Designing an antibody against a C-type lectin domain from Scleropages formosus

An arginine, set in a loop with a tryptophan two places away on either side, is the most distinctive residue of this site. The target is a C-type lectin domain-containing protein from Scleropages formosus, possibly just one domain of it, and the binder is an antibody Fv. Every structure and outcome here is a model's prediction, not a measurement.

Target: MTLMLFLFDSWNPCFKFLHLYLPADLCGPCPWGWQRLNSKCYYISKHGKLHWDDSKQYCSKHRAHLVIINSEEEKNFINKHIASDYWIGLYREAWMRAWTWVDNTPLGENRFWQKGQPGNLYYYSKECVISNAAGWKKESCYSHNFWVCETEALIF

Starting design: VH: EVQLVESGGGLVQPDGSLRLSCAVSGYSFSDKYEMNWIRQTPGKGLEWVASVNALGHTFYNPSVKGRITISRDGSKNTFYLQMNSLRAEDTAVYYCAKGGYLRGGVLEDVWGQGTLVTVSS VL: DIQLTQSPSSLSASVGDRVTITCRASKSLDDDDEYTFNWYQQKPGRAPKLLIYATSNLQSGVPSRFSGSGSGTDFTLTISSLQPEDFATYYCQQLNPYYITFGQGTKVEIK

Computed backbone of the complex, before any changes:
């Protein structure tokens, strides 16, 4: 997958003549197998489950991060592609009130909690967040779930 | 035992500035708690001003937005409230209050004794 | 943006009376369980002191004559048998991850 992209890192071959010689999925604005919405690319896991920290690390290894949901449009797009619970990039550190995105910003006005969520907070330990069609639900960070990564699309 | 001591209050002219300090002593895990500034006037009672959490996120009452900044000394147990463009309505006793956590809830478990800020004309 | 309104703003009572103070939130706190509701006592010249946390739990060292209850928009602090040391101003508080709101206070005075 990345071998051909490695050979052309200093160039973007998809903008020059080389797009005629590369598969279309190697030349798109998103990595192969990722879904595009506007300027963003999403990896939606379907074949394994990970703890939250392992899911975060997976996204980082692919030059992405666990998804940060900023709009209802984004939430609805992701939910069209996965019916199961999935980790998002929202967590709350032990001994903190505020929920925090993986980019170290606090949770803002765009909140899509399920009815009755997040519920009573367990301040003694870190808590993580899954999403599904009903919205967001807090979860033990050690549970195994699918996950969604997000990165910027290559748009010129 | 955790103790909070406010300082830096005093008399200031309208449009002036002051920096309040909150010194924390006792338990050494200062990075694990939130700090709040709360002020009190005879007419309005208790009013929340600003908060800072262990990750450095800051939150402000809309009534003070743009004029007041809360911060924390990253290497020390000291919290600051920088107050600019002061107005008569900012005259109050200013408390710092430490966020606490008990099973089932969040609360302000330790308060300082307060420091008086007077904005005179 | 939750506002808290206490009733009454002041009251006069005798030692031994049952006292009830109410606090009404401008929005139901049941809709979003991020919120916590507390009660504080303040005597003149002193910082506020926590009495009740998370609606109904007594803080350590608070006499059992104090109790709290409520849900939704309506919360109550009750003193079952008023004592001389209970003459003070009482504040309700809500807090969530992003902001803190206090009621305007209820002054409890000797009759």
């Amino acid at each position: 997958m990345t071998l051909m992209l490695f050979l052309f890192d200093s160039w973007n071959p998809c903008f020059k003549f080389l797009h005629l010689y590369l598969p279309a999925d190697l030349c798109g604005p998103c990595p192969w197998g990722w879904q595009r919405l506007n300027s963003k690319c999403y990896y939606i896991s379907k074949h394994g489950k990970l703890h939250w920290d392992d899911s975060k690390q997976y996204c980082s290894k692919h030059r992405a991060h666990l998804v940060i949901i900023n709009s209802e449009e984004e939430k609805n797009f992701i939910n069209k592609h996965i019916a199961s619970d999935y980790w998002i990039g929202l967590y709350r550190e032990a001994w903190m009130r505020a929920w925090t995105w993986v980019d170290n910003t606090p949770l803002g006005e765009n909140r899509f909690w399920q009815k009755g969520q997040p519920g009573n907070l367990y301040y003694y330990s870190k808590e993580c967040v899954i999403s599904n069609a009903a919205g967001w639900k807090k979860e033990s960070c050690y549970s195994h779930n699918f996950w969604v990564c997000e990165t910027e699309a290559l748009i010129f | 035992e955790v103790q909070l001591v406010e300082s830096g209050g005093g008399l200031v002219q309208p449009d002036g500035s002051l920096r309040l300090s909150c010194a924390v002593s006792g338990y050494s895990f200062s990075d694990k708690y939130e700090m709040n500034w709360i002020r009190q006037t005879p007419g309005k009672g208790l009013e929340w001003v600003a908060s800072v959490n262990a990750l450095g996120h800051t939150f402000y009452n809309p009534s003070v937005k743009g004029r007041i900044t809360i911060s924390r000394d990253g290497s020390k147990n000291t919290f600051y409230l920088q107050m600019n463009s002061l107005r008569a309505e900012d005259t109050a006793v200013y408390y710092c209050a430490k966020g606490g956590y008990l099973r089932g809830g969040v609360l302000e478990d330790v308060w300082g004794q307060g420091t008086l800020v007077t904005v005179s004309s | 943006d939750i506002q808290l309104t206490q009733s009454p703003s002041s009251l006069s009572a005798s030692v031994g009376d049952r006292v009830t103070i109410t606090c009404r939130a401008s929005k139901s706190l049941d809709d979003d369980d991020e919120y916590t509701f507390n009660w504080y006592q303040q005597k003149p010249g002193r910082a506020p002191k926590l009495l009740i946390y998370a609606t109904s739990n007594l803080q350590s060292g608070v006499p059992s004559r104090f109790s709290g209850s409520g849900s939704g928009t309506d919360f109550t602090l009750t003193i079952s048998s008023l004592q001389p040391e209970d003459f003070a101003t009482y504040y309700c508080q809500q807090l969530n991850p992003y902001y803190i709101t206090f009621g305007q206070g209820t002054k409890v005075e000797i009759k």

Numbering runs sequentially along each chain. Each step alters the parent, the best design so far, and its substitutions are kept only if the variant replaces that parent. The starting design has no reliably predicted pose, so its contacts are unknown.

Step 1. What do heavy-chain N53Y and L55F do in CDR-H2, where neither old residue has a known partner? Result: The pair is computed to be unfavorable. Placement stays uncertain with the aromatic rings, so no contact explains the loss.

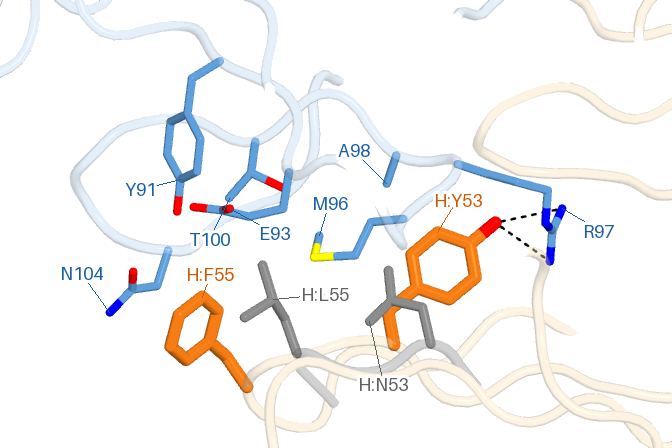
Heavy-chain N53Y and L55F with target Met96, Arg97 and Ala98; old side chains are gray, new ones orange and target residues blue. The close-ups each come from a single predicted structure, whose polar contacts are dashed; the description keeps to bonds found in a majority of the models.

Step 2. How does heavy-chain N53V fare alone? Result: It is computed to be unfavorable. Valine trades a polar amide for a branched hydrocarbon, but without a dependable pose the cause is unclear.

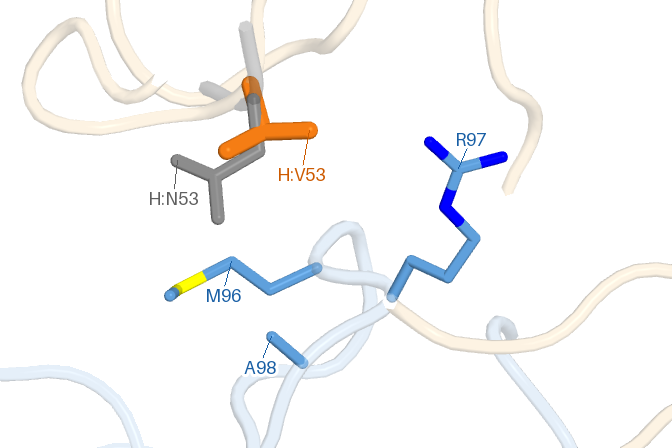
Heavy-chain N53V with target Met96, Arg97 and Ala98.

Step 3. What follows from heavy-chain R103W in CDR-H3 and light-chain Y98N in CDR-L3? Result: The computed effect is unfavorable. One loop gains a ring and the other loses one, and the complex remains too uncertain to blame either.

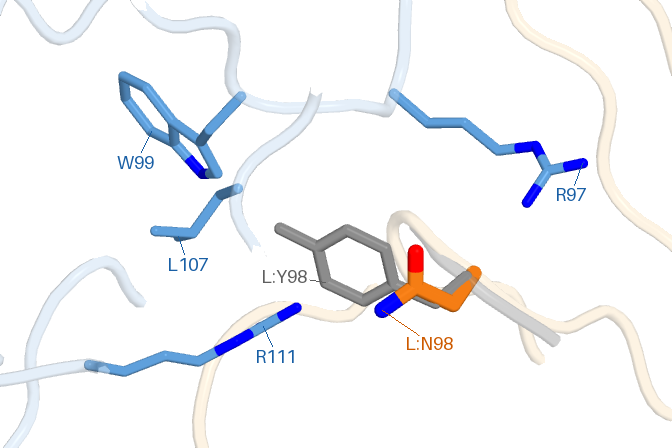
Light-chain Y98N with target Arg97, Trp99, Leu107 and Arg111.

Step 4. What about heavy-chain G105S and light-chain I100R, in the same loops? Result: This combination is computed to be unfavorable. Serine restricts the backbone and arginine adds charge, but no reliable contacts show which matters.

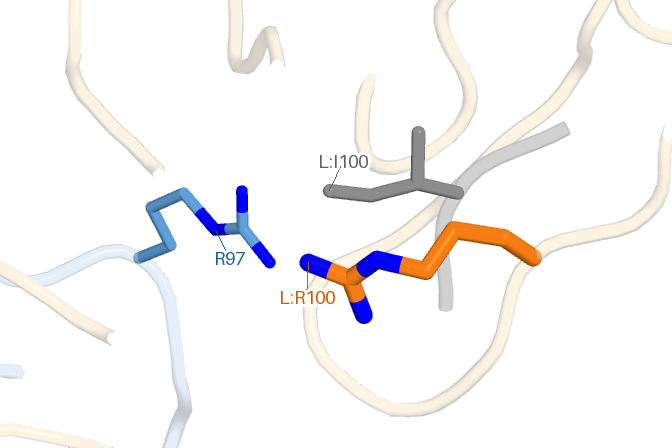
Light-chain I100R with target Arg97.

Step 5. How do heavy-chain H57Y in CDR-H2 and L102W in CDR-H3 compare with the parent? Result: They are computed to be unfavorable. The larger side chains leave the pose unsettled and the loss unexplained.

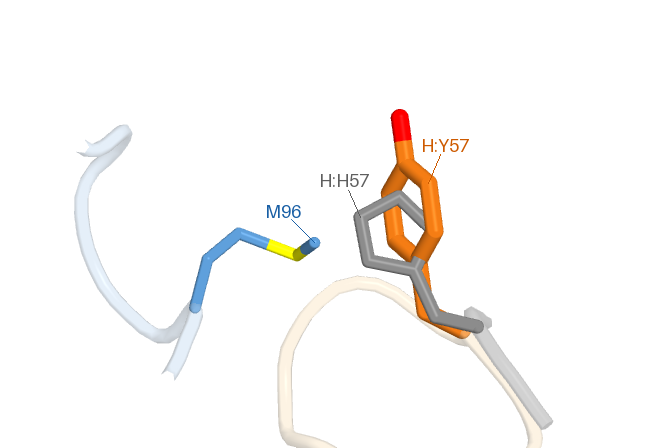
Heavy-chain H57Y with target Met96, the old binder laid onto the new pose.

Step 6. What happens with heavy-chain L102R in CDR-H3 and light-chain E34D in CDR-L1? Result: The pair is computed to be favorable and becomes the parent. Contacts can now be read: light-chain Asp34 rests against target Pro118 and Leu121, while heavy-chain Arg102 has no consistent partner. The shorter acid may fit that loop better, though the arginine could act indirectly.

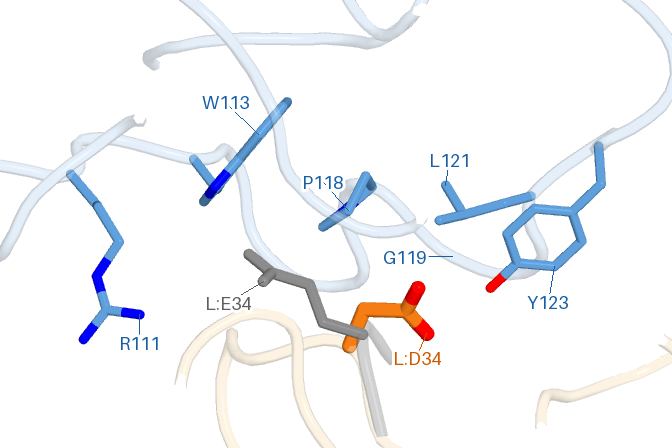
Light-chain E34D with target Arg111, Pro118 and Leu121.

Step 7. Light-chain Asp32 in CDR-L1 grazes target Gln117 and Pro118, and light-chain Leu95 in CDR-L3 makes no lasting contact. What do D32P and L95M do? Result: Together they are computed to be favorable, and both are kept. Light-chain Met95 lies against target Arg97, Pro32 additionally brushes target Trp113, and light-chain Asp33 gains a backbone-to-backbone hydrogen bond with target Gly119. Proline may steady its loop while flexible methionine reaches the arginine, but their contributions cannot be separated.

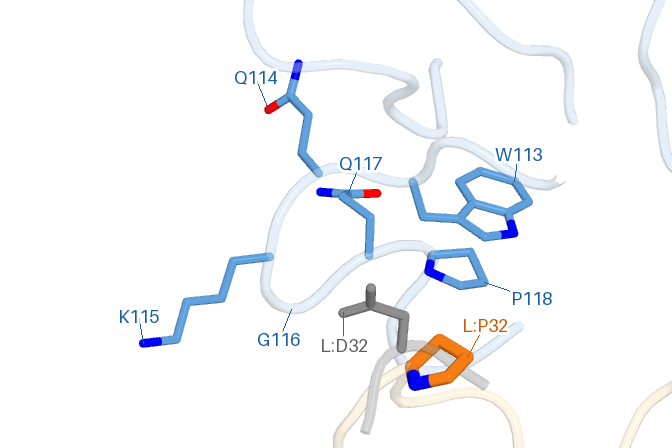
Light-chain D32P with target Trp113, Gln117 and Pro118.

Step 8. Heavy-chain Gly105 in CDR-H3 just reaches target Tyr123. What is the effect of G105W? Result: It is computed to be strongly unfavorable, and the pose becomes unreliable. Since the serine variant also lost, this position may need glycine's small size or backbone freedom.

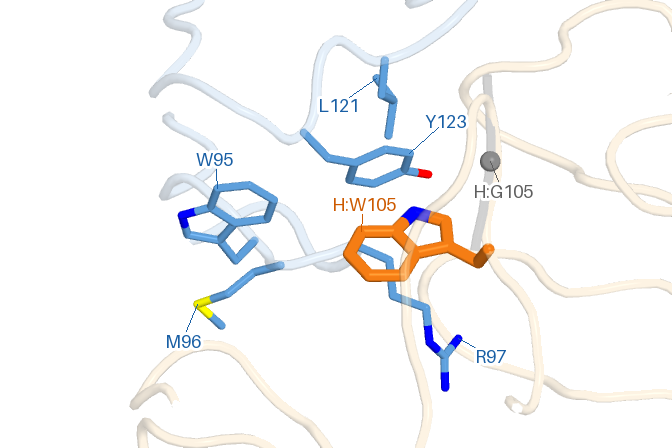
Heavy-chain G105W with target Trp95, Leu121 and Tyr123, the variant laid onto the earlier pose.

Step 9. Heavy-chain Phe59 in CDR-H2 sits against target Ala98 and Pro106, and light-chain Pro32 skims target Trp113, Gln117 and Pro118. What follows from heavy-chain F59Y with light-chain P32D? Result: The computed change is strongly unfavorable. The tyrosine only grazes the same partners, and the aspartate brushes just Pro118. Heavy-chain Lys32 leaves target Trp95, and the backbone bond to target Gly119 disappears. The hydroxyl may suit a nonpolar patch poorly, or CDR-L1 may loosen without proline.

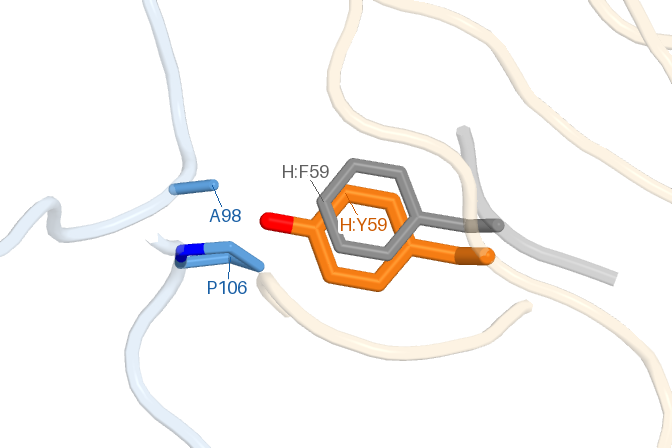
Heavy-chain F59Y with target Ala98 and Pro106.

Step 10. Heavy-chain Asn53 contacts target Met96, while light-chain Tyr98 lies against target Leu107 and Arg111 and hydrogen-bonds to the latter. How do heavy-chain N53R and light-chain Y98G fare? Result: They are computed to be strongly unfavorable. No dependable pose survives. Losing the ring, or crowding the methionine with a long charged side chain, could be responsible.

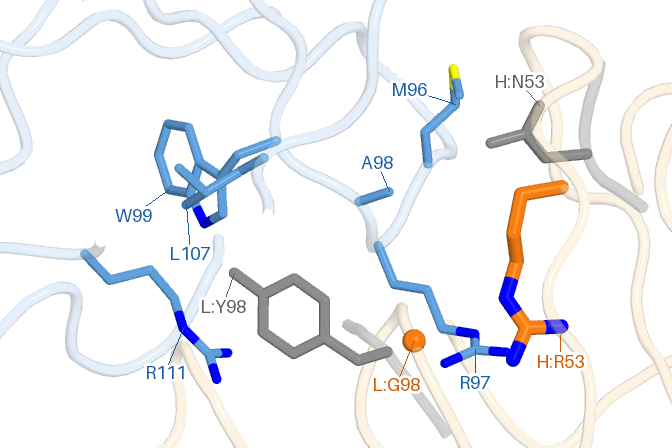
Heavy-chain N53R and light-chain Y98G with target Met96, Leu107 and Arg111, the variant laid onto the earlier pose.

Step 11. Heavy-chain Tyr101 in CDR-H3 touches target Trp95 and Tyr123 and hydrogen-bonds to the Trp95 backbone; light-chain Asp34 contacts target Pro118. What about heavy-chain Y101F with light-chain D34E? Result: The pair is computed to be unfavorable. Phenylalanine adds contact with target Met96 and Arg97 but loses the hydrogen bond. Glutamate trades Pro118 for a salt bridge with target Arg111, and light-chain Asp33 shifts its bond from target Gly119 to Asn120. The new contacts apparently do not repay those lost.

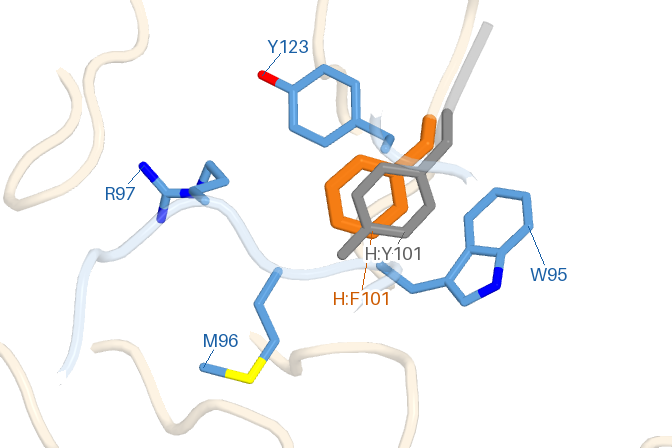
Heavy-chain Y101F with target Trp95, Met96, Arg97 and Tyr123.

Step 12. Light-chain Asn96 in CDR-L3 hydrogen-bonds through its backbone to target Arg97, and light-chain Tyr98 engages target Leu107 and Arg111. What do N96Q and Y98L do? Result: The outcome is computed to be unfavorable. Glutamine keeps the backbone bond and light-chain Pro97 meets target Ala98, but leucine contacts only target Gly108. Giving up tyrosine's reach and hydroxyl is a plausible cost.

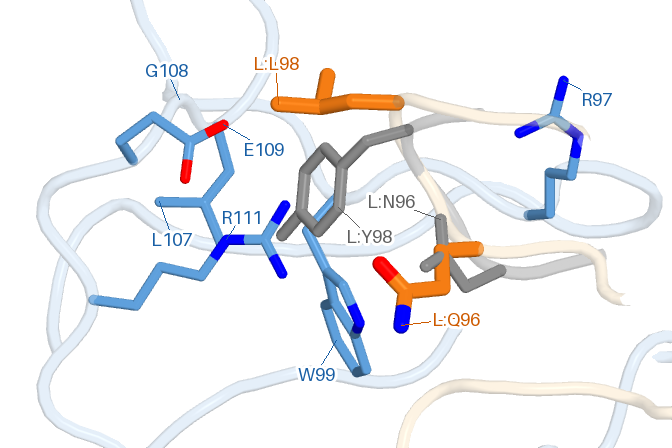
Light-chain N96Q and Y98L with target Arg97, Leu107, Gly108 and Arg111.

Step 13. What does light-chain N96D do alone, at that same backbone link to target Arg97? Result: It is computed to be unfavorable. The link persists, but no salt bridge forms. Light-chain Asp34 gains target Leu121 while Asp33 loses its bond to target Gly119, so the charge may disturb neighboring CDR-L1.

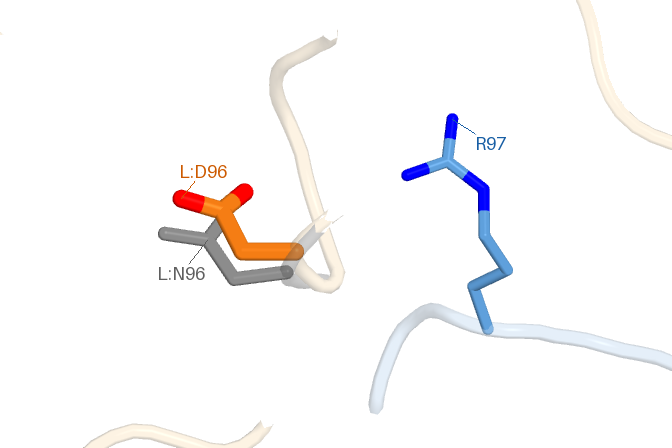
Light-chain N96D with target Arg97.

Step 14. Heavy-chain Glu34 in CDR-H1 forms a salt bridge with target Arg97, and light-chain Tyr98 still meets target Leu107 and Arg111. What follows from heavy-chain E34R and light-chain Y98W? Result: The computed effect is strongly unfavorable, leaving no trustworthy pose. Replacing attraction with repulsion at Arg97 is a likely cause, though the bulkier ring may contribute.

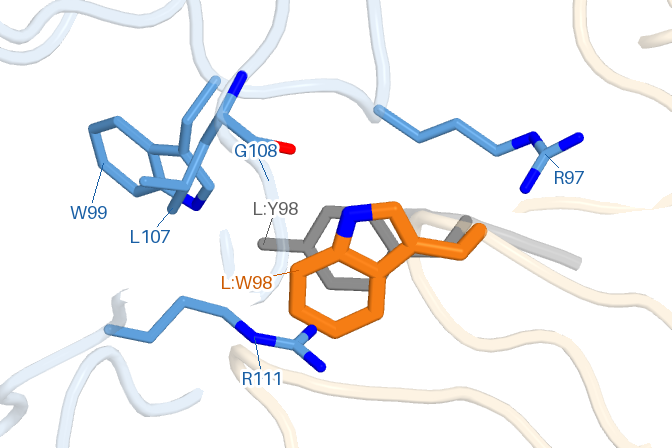
Light-chain Y98W with target Leu107 and Arg111, the variant laid onto the earlier pose.

Step 15. Heavy-chain Leu55 rests on target Met96. How does L55I compare? Result: It is computed to be unfavorable. Isoleucine touches the same methionine, so the contacts offer no explanation; branching nearer the backbone may fit less well.

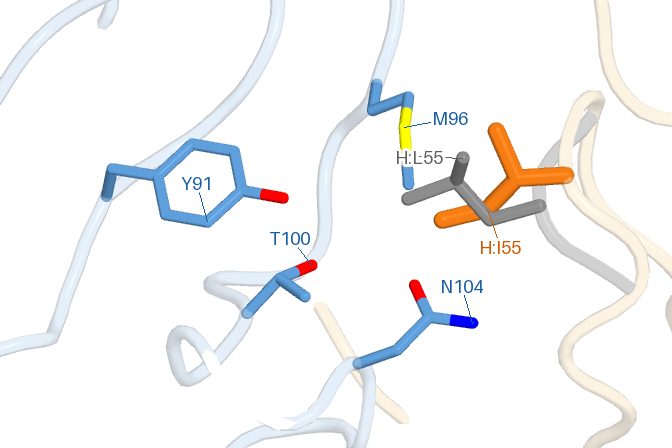
Heavy-chain L55I with target Tyr91, Met96, Thr100 and Asn104.

Step 16. Light-chain Asp33 lies against target Gly119, their backbones hydrogen-bonded. What is the effect of D33G? Result: It is computed to be strongly favorable and gives a new parent. Light-chain Gly33 now bonds backbone to backbone with target Asn120, and Pro32 does likewise with target Gly119. Light-chain Asp31 hydrogen-bonds to the backbone of target Gly116, and Asp34 gains target Leu121. Glycine probably lets CDR-L1 settle closely along the target loop.

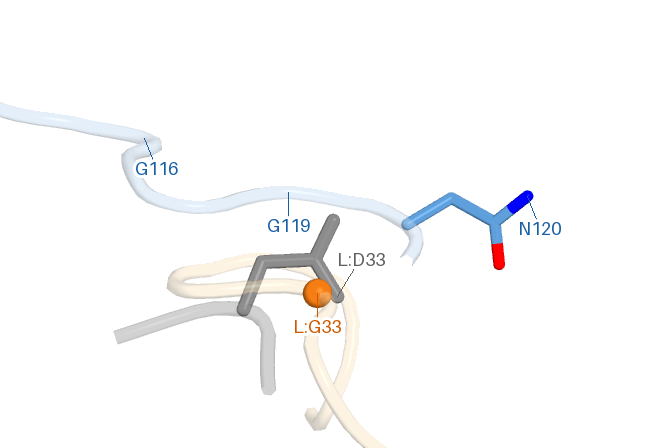
Light-chain D33G with target Gly116, Gly119 and Asn120.

Step 17. Heavy-chain Leu55 contacts target Met96, and light-chain Asp34 contacts target Pro118 and Leu121. What happens with heavy-chain L55E and light-chain D34L? Result: The pair is computed to be strongly unfavorable, and the pose turns uncertain. A charge beside methionine may be costly, or CDR-L1 may depend on its short polar residue.

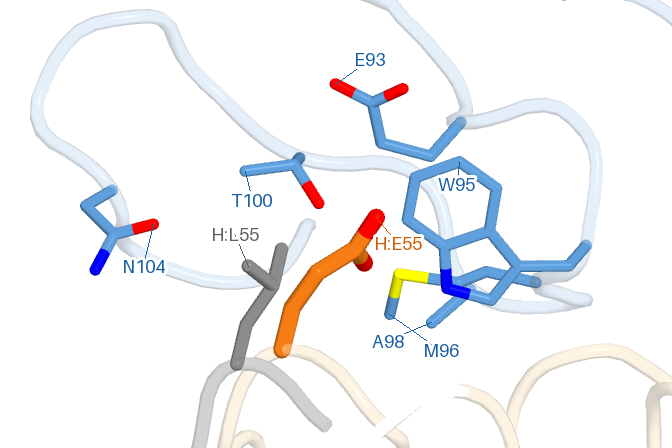
Heavy-chain L55E with target Glu93, Trp95 and Met96, the variant laid onto the earlier pose.

The best design comes from step 16 and carries heavy-chain L102R with light-chain D32P, D33G, E34D and L95M. It is computed to be far more favorable than the start, with a confidently predicted interface.

Final design: VH: EVQLVESGGGLVQPDGSLRLSCAVSGYSFSDKYEMNWIRQTPGKGLEWVASVNALGHTFYNPSVKGRITISRDGSKNTFYLQMNSLRAEDTAVYYCAKGGYRRGGVLEDVWGQGTLVTVSS VL: DIQLTQSPSSLSASVGDRVTITCRASKSLDDPGDYTFNWYQQKPGRAPKLLIYATSNLQSGVPSRFSGSGSGTDFTLTISSLQPEDFATYYCQQMNPYYITFGQGTKVEIK

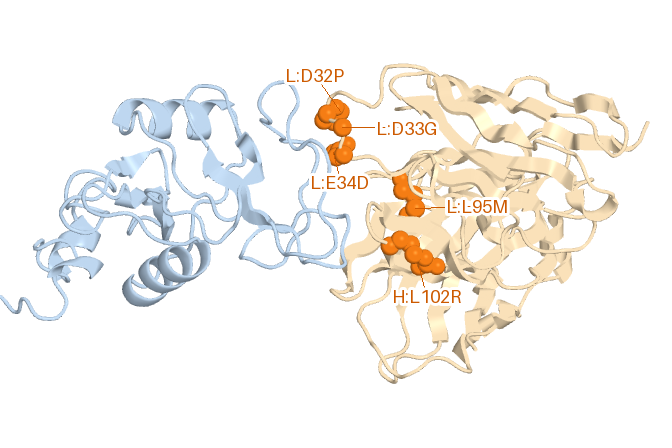
The final complex, target pale blue and binder pale orange, with side chains that differ from the start as orange spheres.

The predictions favor surrounding target Arg97 with an acid at heavy-chain 34, a hydrogen bond from heavy-chain Ser51, nonpolar contact from light-chain Met95 and Ile100, and the backbone of neutral light-chain Asn96. Along target Gly116 to Leu121, they favor backbone pairing by light-chain Pro32 and especially Gly33, flanked by short aspartates at 31 and 34.

Elsewhere, the modelled interface puts heavy-chain Tyr101 and Lys32 on target Trp95, heavy-chain Asn53 and Leu55 on Met96, heavy-chain His57 on Thr100 and Pro106, and heavy-chain Phe59 on Ala98 and Pro106. Light-chain Tyr98 covers target Leu107 and Arg111, with its hydrogen bond finally going to Trp113.

The predictions argue against bulk at heavy-chain 105, valine at heavy-chain 53, isoleucine at heavy-chain 55 and an acid at light-chain 96. On evidence from paired substitutions only, they also discourage a positive charge facing target Arg97, an acid beside target Met96, and replacing light-chain Tyr98.